# A nanobody against a PemK/MazF family toxin

## The covered surface

The nanobody (VHH) covered a patch centred on the N-terminus of its target, a type II toxin-antitoxin system PemK/MazF family toxin from Campylobacterales. The patch took in neighbouring strands, an exposed loop and parts of the flanking helices, and it mixed acidic side chains with hydrophobic ones. Nothing was tested at the bench: the structures and all effects on binding were computational predictions.

Target sequence: MVGDIYYINMPYSDFTKSKGRPVLVFQSISKDDFLILPLTSNLSREGIKITTEDIADGSLKKDSVIIVPKLTAVDSSLIKGSKFIASLKEKSFLHVKKTLCEKLEC

Starting nanobody: QVQLVESGGGLVQVGGSLRLSCVVSGSVLSLLSMGWYRQAPGKRREMVADINQYGVTIYAGSVKGRFTISRDNAKKTSYLQMNNVKPEDTGVYYCRLRDPGRYWGQGTQVTVSS

Modelled complex:
């Protein structure tokens, strides 16, 4: 789970629609609470660019950006109902952790 | 050194059942998540099931309702109960441990015969 990318259906802010989005599971903090980072194929977005070179298992269809400032808490039900896409290599996931820690001053 | 040893693989008839076990040996910092992946000939390794330290489970859509992952932390063991197996379940099954790092087993062959 941690270090893995899933396709989840996230509700829009108006709660009338949901949108499928790839997310990196950054941390599981309880049985109910997960911290995630969303991905975008918009390579001009500020964040950590990932390519096939960052993937240990599974596959990522497009080069993507991990949107590090958008660390978000979600309920575990969104992860349970999701589809596995890929796992990051350990070096790549460590880079995400280090980048986030620099922003949080860990 | 951490080692993961899978067991319980073999030949099973379509619609049958099989139980896989993965025992973790060596010094681990923690048992965060334990998972099962599989690789069929000519395909990439794919996630089958995962269970984290809180008992949260996730399954591939193709196995949901047929397979059950569980763990016994005292024995440092994960289990994959495979019920109602199908020909497409044939492949090498690998266990995975996350203990801040990532570890893989050697794999165990599962063959579903018609």
């Amino acid at each position: 789970m941690v270090g893995d990318i899933y396709y989840i259906n996230m509700p829009y802010s108006d709660f009338t629609k949901s949108k499928g989005r790839p997310v990196l599971v950054f941390q599981s903090i309880s049985k109910d609470d997960f911290l995630i980072l969303p991905l975008t194929s918009n390579l001009s977005r500020e964040g950590i660019k990932i390519t096939t070179e960052d993937i240990a298992d599974g596959s990522l269809k497009k080069d993507s950006v991990i949107i590090v400032p958008k660390l978000t808490a979600v309920d575990s039900s969104l992860i349970k109902g999701s589809k596995f896409i890929a796992s990051l290599k350990e070096k790549s996931f460590l880079h995400v952790k280090k980048t986030l820690c620099e922003k949080l001053e860990c | 050194q951490v080692q993961l040893v899978e067991s319980g693989g073999g030949l099973v008839q379509v619609g049958g059942s099989l139980r896989l076990s993965c025992v973790v040996s060596g010094s681990v910092l923690s048992l965060l998540s334990m998972g099962w992946y599989r690789q069929a000939p000519g395909k990439r390794r794919e996630m089958v099931a995962d269970i984290n330290q809180y008992g949260v489970t996730i399954y591939a859509g193709s196995v949901k309702g047929r397979f059950t992952i569980s763990r016994d932390n005292a024995k440092k063991t994960s289990y994959l109960q495979m019920n109602n197996v199908k020909p497409e379940d044939t492949g090498v099954y690998y266990c995975r441990l996350r203990d801040p790092g990532r570890y893989w087993g050697q794999g165990t062959q599962v063959t579903v015969s018609s």

Residues were numbered sequentially along each chain, without an antibody numbering scheme. At the start, the binder's CDR2 lay over target Met1 and the stretch from Ser28 to Lys31, while CDR3 presented arginines to target Asp4 and Glu90. Framework residues met target Phe84, Asp57 and Gly58. Each mutant was made from, and compared with, the current lead, meaning the highest-ranked design up to that point.

## CDR2 and CDR3 contacts

The first mutant combined Asn52→Asp and Tyr54→Thr in CDR2. Asn52 had touched target Met1 and hydrogen-bonded to Ser28, while Tyr54 had lain along target Ser28 to Lys31, bonding to the Ile29 backbone. The pair came out ahead in the prediction and became the current lead. Asp52 stayed against Met1, Thr54 reached only Ser30 and Lys31, and both hydrogen bonds disappeared. These thinner contacts did not explain the gain, and this mutant alone could not assign it to either change.

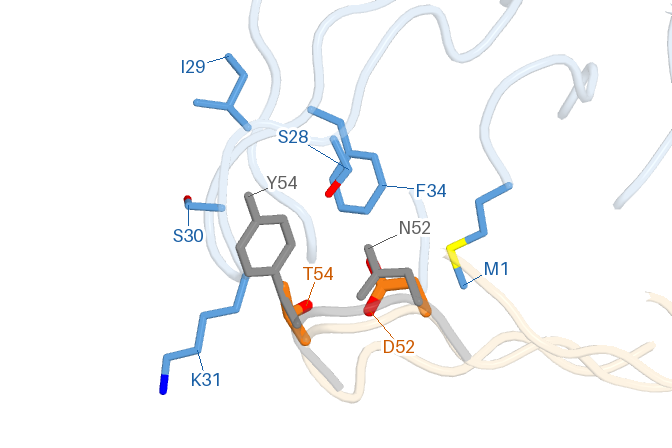
Asn52→Asp and Tyr54→Thr near target Met1 and Ser28 to Lys31, with old side chains in gray, new ones in orange and target residues in blue. Here and below, any dashes link polar atoms that lie close in one sampled model; a bond that most other predictions lack is treated as absent in the text.

In CDR3, Arg98→Trp replaced a residue that contacted target Val2, hydrogen-bonded to its backbone and formed a salt bridge with Glu90. The predicted effect was strongly negative, and no reliable binding arrangement emerged. A rigid, neutral indole probably could not stand in for a flexible cation that served both partners.

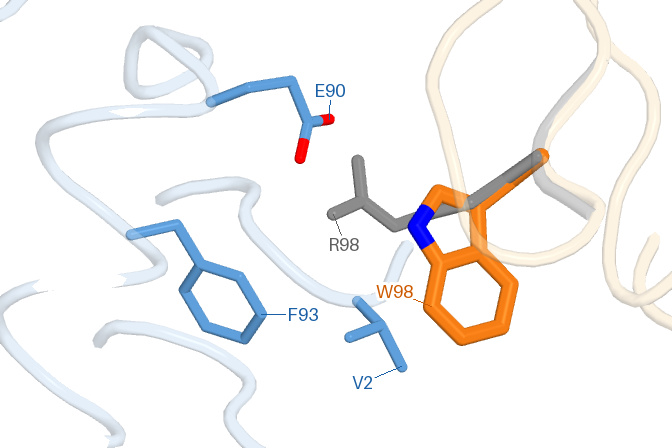
Arg98→Trp, overlaid on the earlier design's pose, with target Val2, Glu90 and Phe93.

## CDR2 along Met1 and the Ser28–Lys31 stretch

Asp50→Glu lengthened a CDR2 side chain that rested on target Met1 and hydrogen-bonded to its backbone, close to the like charge of target Asp4. This mutant ranked far lower and could not be placed on the target with confidence. Since the charge was unchanged, the extra methylene presumably moved the carboxylate out of bonding position.

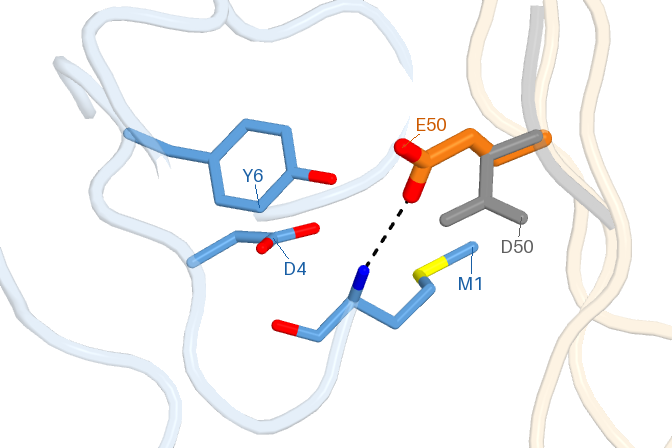
Asp50→Glu beside target Met1, Asp4 and Tyr6.

Thr54→Val exchanged a hydroxyl for a methyl group where the binder touched target Ser30 and Lys31. Predicted affinity was much lower, and the complex became uncertain. The two side chains are nearly the same shape, which suggested that this polar edge of the target preferred a group able to form hydrogen bonds.

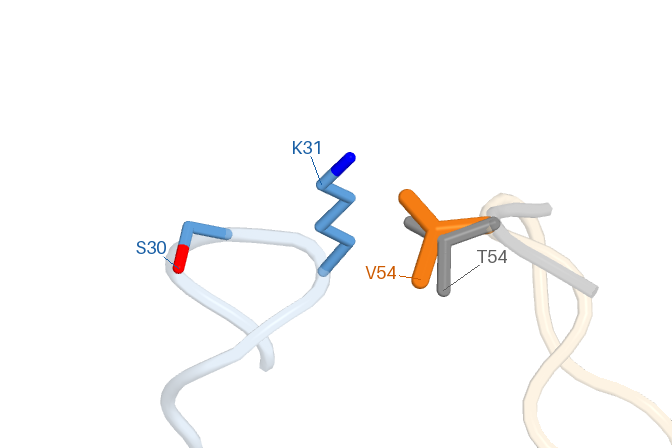
Thr54→Val next to target Ser30 and Lys31.

Asp50→Lys reversed the charge of the residue bonded to the target's Met1 backbone, placing a cation near target Asp4. It was predicted to be highly deleterious, with no well-defined complex. Any attraction to Asp4 was apparently outweighed by the loss of a short hydrogen-bond acceptor beside Met1.

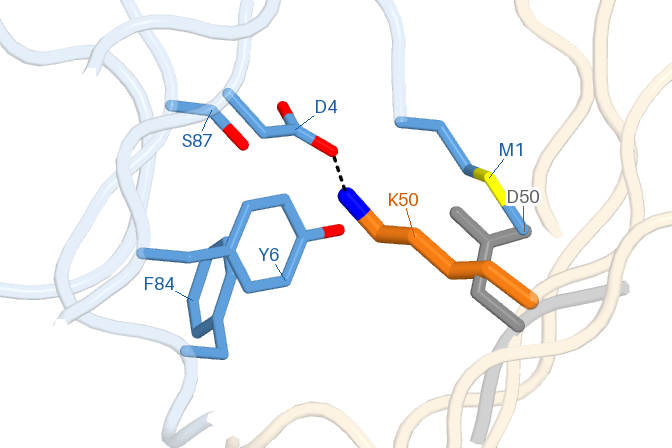
Asp50→Lys among target Met1, Asp4, Tyr6, Phe84 and Ser87.

Thr54→Ser and Ile58→Lys were made together in CDR2. The threonine had touched target Ser30 and Lys31, and the isoleucine had leaned on target Met1 and Tyr6. The mutant came out far behind in the prediction, and its placement was unreliable. A charge against those hydrophobic side chains was a plausible cause, but the smaller residue at position 54 could also have contributed.

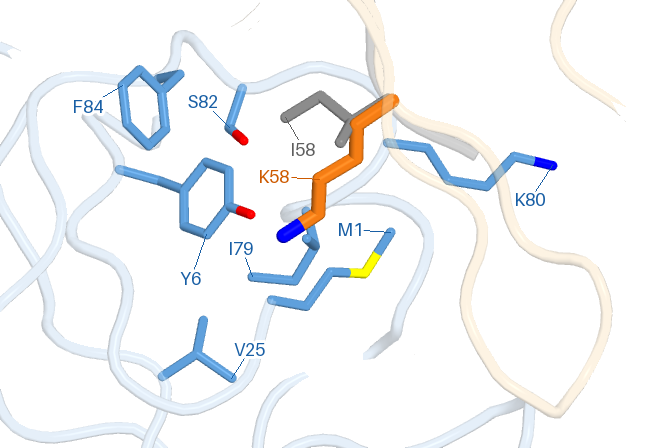
Ile58→Lys, overlaid on the earlier design's pose, near target Met1, Tyr6, Ile79, Lys80 and Phe84.

Another mutant paired Asp50→Tyr with Thr57→Ser, altering both the hydrogen-bonding partner of target Met1 and a CDR2 residue that only grazed target Met1 and Lys80. It ranked much lower and gave no dependable pose. A bulky ring at position 50 may have crowded the target's N-terminus, although the two changes were not separated.

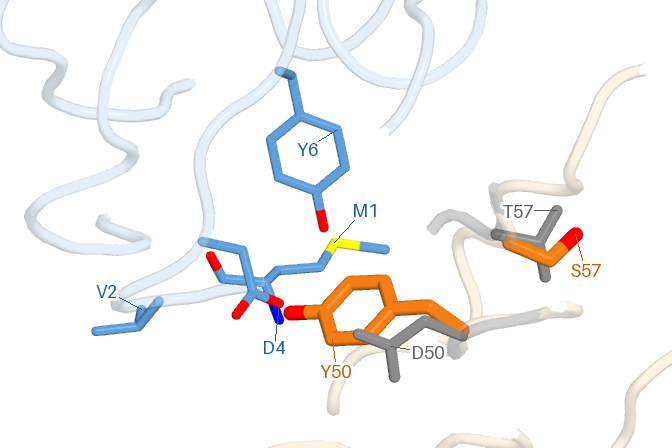
Asp50→Tyr and Thr57→Ser, overlaid on the earlier design's pose, with target Met1, Val2, Asp4 and Tyr6.

Thr57→Ile placed a larger, nonpolar side chain at that same point of light contact with target Met1 and Lys80. The predicted effect was sharply negative, and the binding mode was left unresolved. The threonine's marginal contacts did not account for this; it may instead have helped to maintain the shape of CDR2.

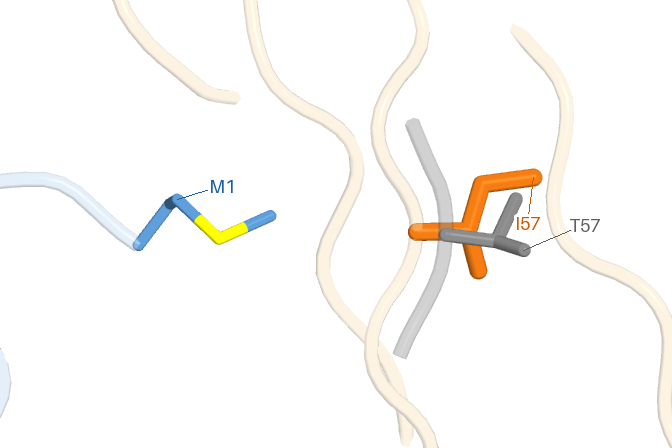
Thr57→Ile near target Met1.

Thr54→Tyr returned the starting residue to the position touching target Ser30 and Lys31, with Asp52 retained. Predicted affinity was much higher, and this mutant became the current lead. The ring again spanned Ser28 to Lys31, and the hydrogen bond to the Ile29 backbone reappeared. In the framework, binder Tyr37 gained a hydrogen bond to target Asp4 and contact with Phe84. Tyrosine probably suited this stretch by combining a broad face with a polar tip. Because the design now differed from the start only by Asn52→Asp, the first mutant's advantage could be traced to that change.

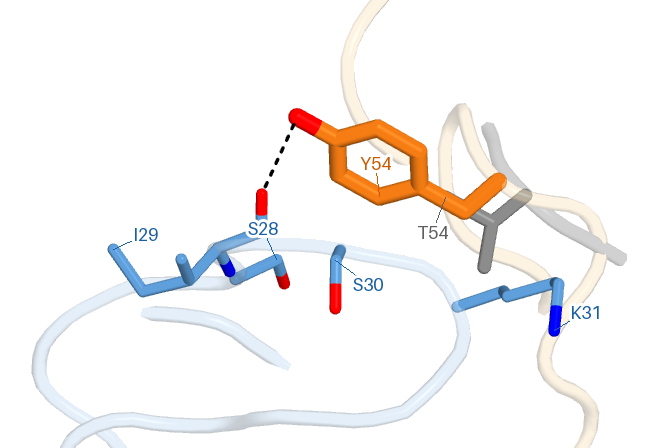
Thr54→Tyr along target Ser28, Ile29, Ser30 and Lys31.

Val56→Trp enlarged a CDR2 residue nestled among target Lys31, Phe34, Ser76 and Lys80. The mutant fell far behind in the prediction, without a credible docked structure. The space among these residues was likely too small for an indole.

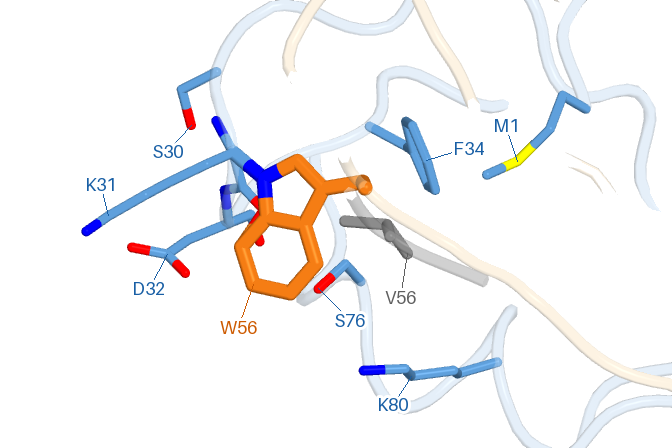
Val56→Trp among target Lys31, Phe34, Ser76 and Lys80.

## The loops around the target's N-terminus

Gly101→Ala added a methyl group to a CDR3 position that just brushed target Glu90. The change was predicted to be neutral and was not retained. Alanine made the same faint contact, as might be expected at the margin of an interface.

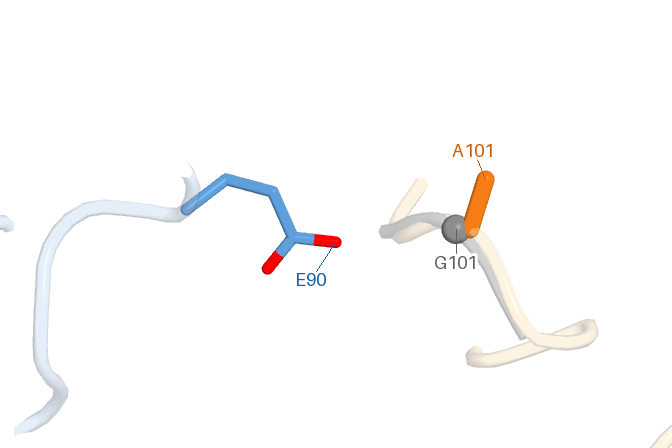
Gly101→Ala near target Glu90.

In CDR1, Ser33→Asp altered a residue that scarcely reached target Met1. This mutant ranked higher and took over as the current lead. The binder's Asp33 sat against Met1 and hydrogen-bonded to the backbone of both Met1 and Val2. In CDR3, Arg98 also gained contact with target Phe93, and Arg102 a salt bridge with Asp4. The carboxylate probably suited the exposed backbone NH groups and the positive charge expected at a free N-terminus, which might also have favored Asp52.

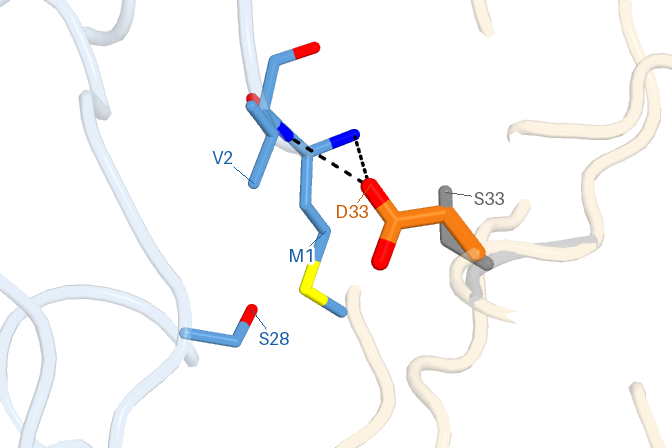
Ser33→Asp beside target Met1, Val2 and Ser28.

Asp50→Asn and Tyr54→Asn together put amides in place of the carboxylate bonded to target Met1 and the ring covering target Ser28 to Lys31. The combination was predicted to be strongly deleterious. Asn50 still touched Met1 but no longer bonded to it, while Asn54 bonded to Ser28 and touched Lys31, giving up Ile29 and Ser30. Binder Asp33 lost its bond to Met1, and Asp52 its contact there. A weaker hold on the N-terminus, reduced coverage by residue 54, or both could have been responsible.

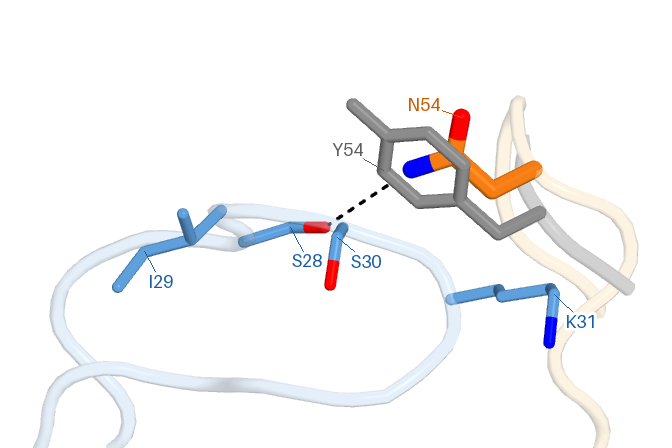
Tyr54→Asn beside target Ser28, Ile29, Ser30 and Lys31.

## CDR3, CDR2 and the flanking helices

Arg98→Lys kept the positive charge of the residue that bonded to the target's Val2 backbone, touched Val2 and Phe93, and paired with Glu90. Predicted affinity was lower. Lysine preserved the salt bridge and the Val2 contact but lost the backbone bond and Phe93. In the framework, Tyr37 lost its bond to target Asp4, and Arg45 its contacts with target Asp57 and Gly58. Charge thus seemed to supply only part of what the broad guanidinium group offered.

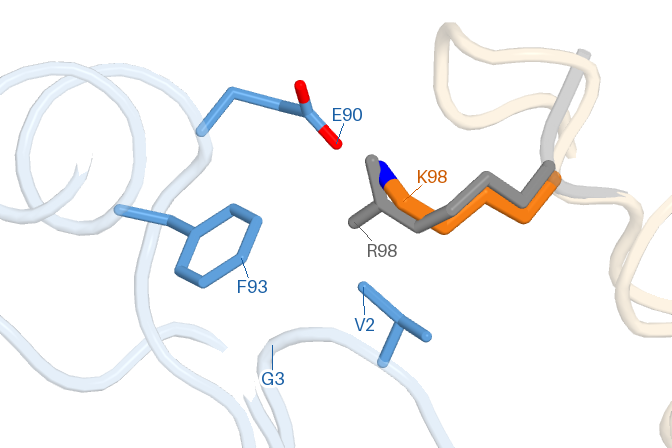
Arg98→Lys with target Val2, Gly3, Glu90 and Phe93.

Arg98→Tyr put a neutral ring at the same junction of target Val2, Glu90 and Phe93. Here the predicted effect was negative and large. Tyr98 kept only the contact with Val2, and binder Arg102 shifted toward the backbone of target Val2 and Gly3, abandoning its salt bridges with Asp4 and Glu90. Both aromatic replacements had fared very poorly, whereas lysine had cost less, consistent with a need for positive charge near Glu90.

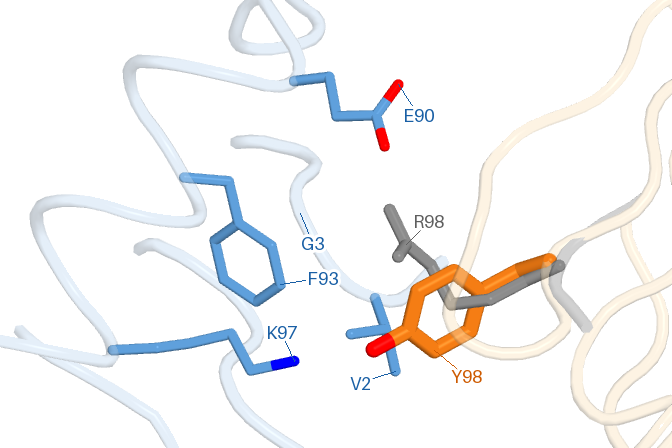
Arg98→Tyr with target Val2, Gly3, Glu90, Phe93 and Lys97.

Val56→Gln was combined with Arg96→His. The CDR2 valine had fitted among target Lys31, Phe34, Ser76 and Lys80, while the CDR3 arginine had formed a salt bridge with target Asp4 and a hydrogen bond to Ser87. The mutant ranked far lower. Gln56 found hydrogen bonds to Ser76 and the Ser30 backbone but left Lys80, and His96 made no persistent contact. Binder Tyr54 also lost its bond to Ile29, and Arg102 its salt bridge with Glu90. The shorter, largely neutral histidine was a likely liability, though the glutamine may have shared the blame.

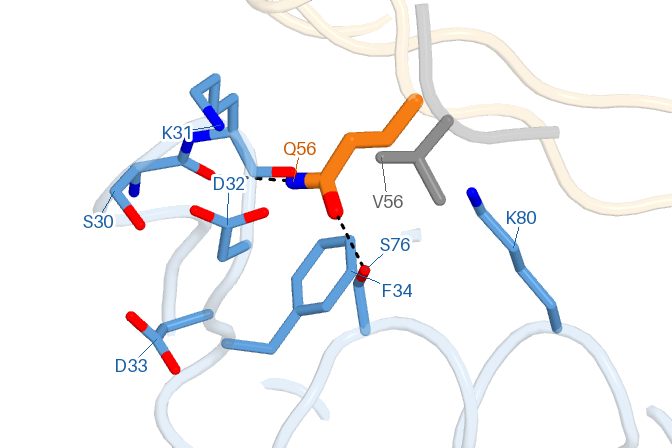
Val56→Gln among target Ser30, Lys31, Phe34, Ser76 and Lys80.

Gly101→Ala, at the position skimming target Glu90, was then tested in the lead carrying Asp33. It ranked about level and was not carried forward. Alanine remained peripheral. The backbone of binder Arg102 gained a hydrogen bond to Glu90, while Arg45 lost close contact with target Asp57 and Ile58 with target Ile79, shifts that had no evident net effect.

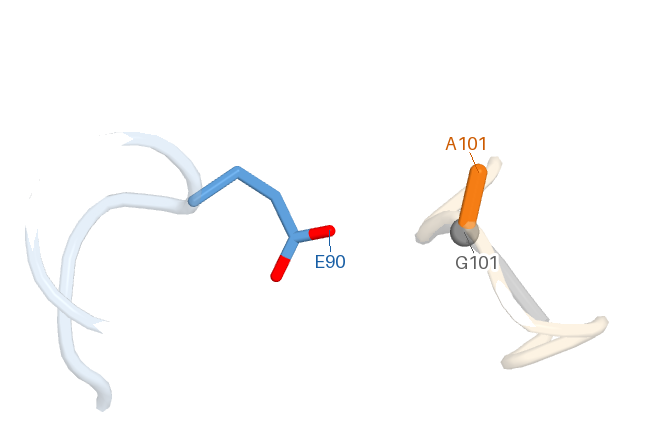
Gly101→Ala alongside target Glu90.

## The resulting interface

The best design overall carried Ser33→Asp and Asn52→Asp. It ranked far higher than the starting nanobody, and its interface was predicted with confidence. In this model, Asp52 both touched target Met1 and hydrogen-bonded to Ser28.

Final nanobody: QVQLVESGGGLVQVGGSLRLSCVVSGSVLSLLDMGWYRQAPGKRREMVADIDQYGVTIYAGSVKGRFTISRDNAKKTSYLQMNNVKPEDTGVYYCRLRDPGRYWGQGTQVTVSS

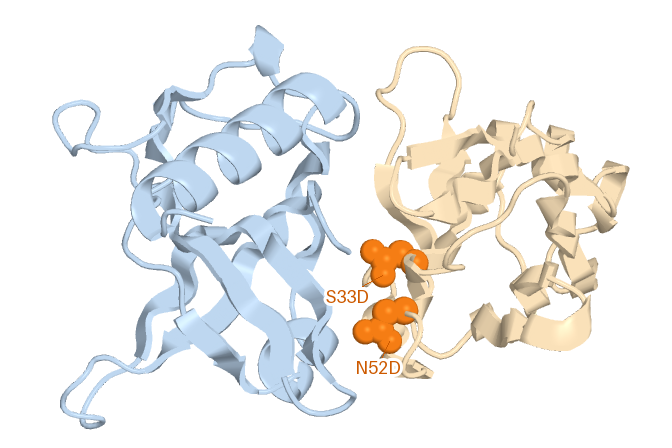
The whole final complex, with the target in pale blue, the binder in pale orange and the side chains that differ from the start as orange spheres.

The predictions favored short acidic side chains around target Met1, supplied by binder Asp33, Asp50 and Asp52. This preference might depend on Met1 being a free terminus, since the modelled sequence could be one domain of a longer protein. They also favored Tyr54 along target Ser28 to Lys31, and Arg98 linking target Val2, Glu90 and Phe93.

Binder Arg96 and Arg102 complemented the acidic Asp4 and Glu90 region, and the compact, hydrophobic Val56 and Ile58 covered target Phe34 and Tyr6, respectively. Support for these was less direct, as Arg96 and Ile58 were changed only in pairs and Arg102 not at all. The untested framework contacts with target Phe84, Asp57 and Gly58 completed the interface.

The predictions argued against longer or positive residues at binder position 50, threonine or valine in place of Tyr54, a bulky ring at 56, isoleucine in place of Thr57, and aromatics or even lysine at 98. Position 101 accepted glycine or alanine about equally.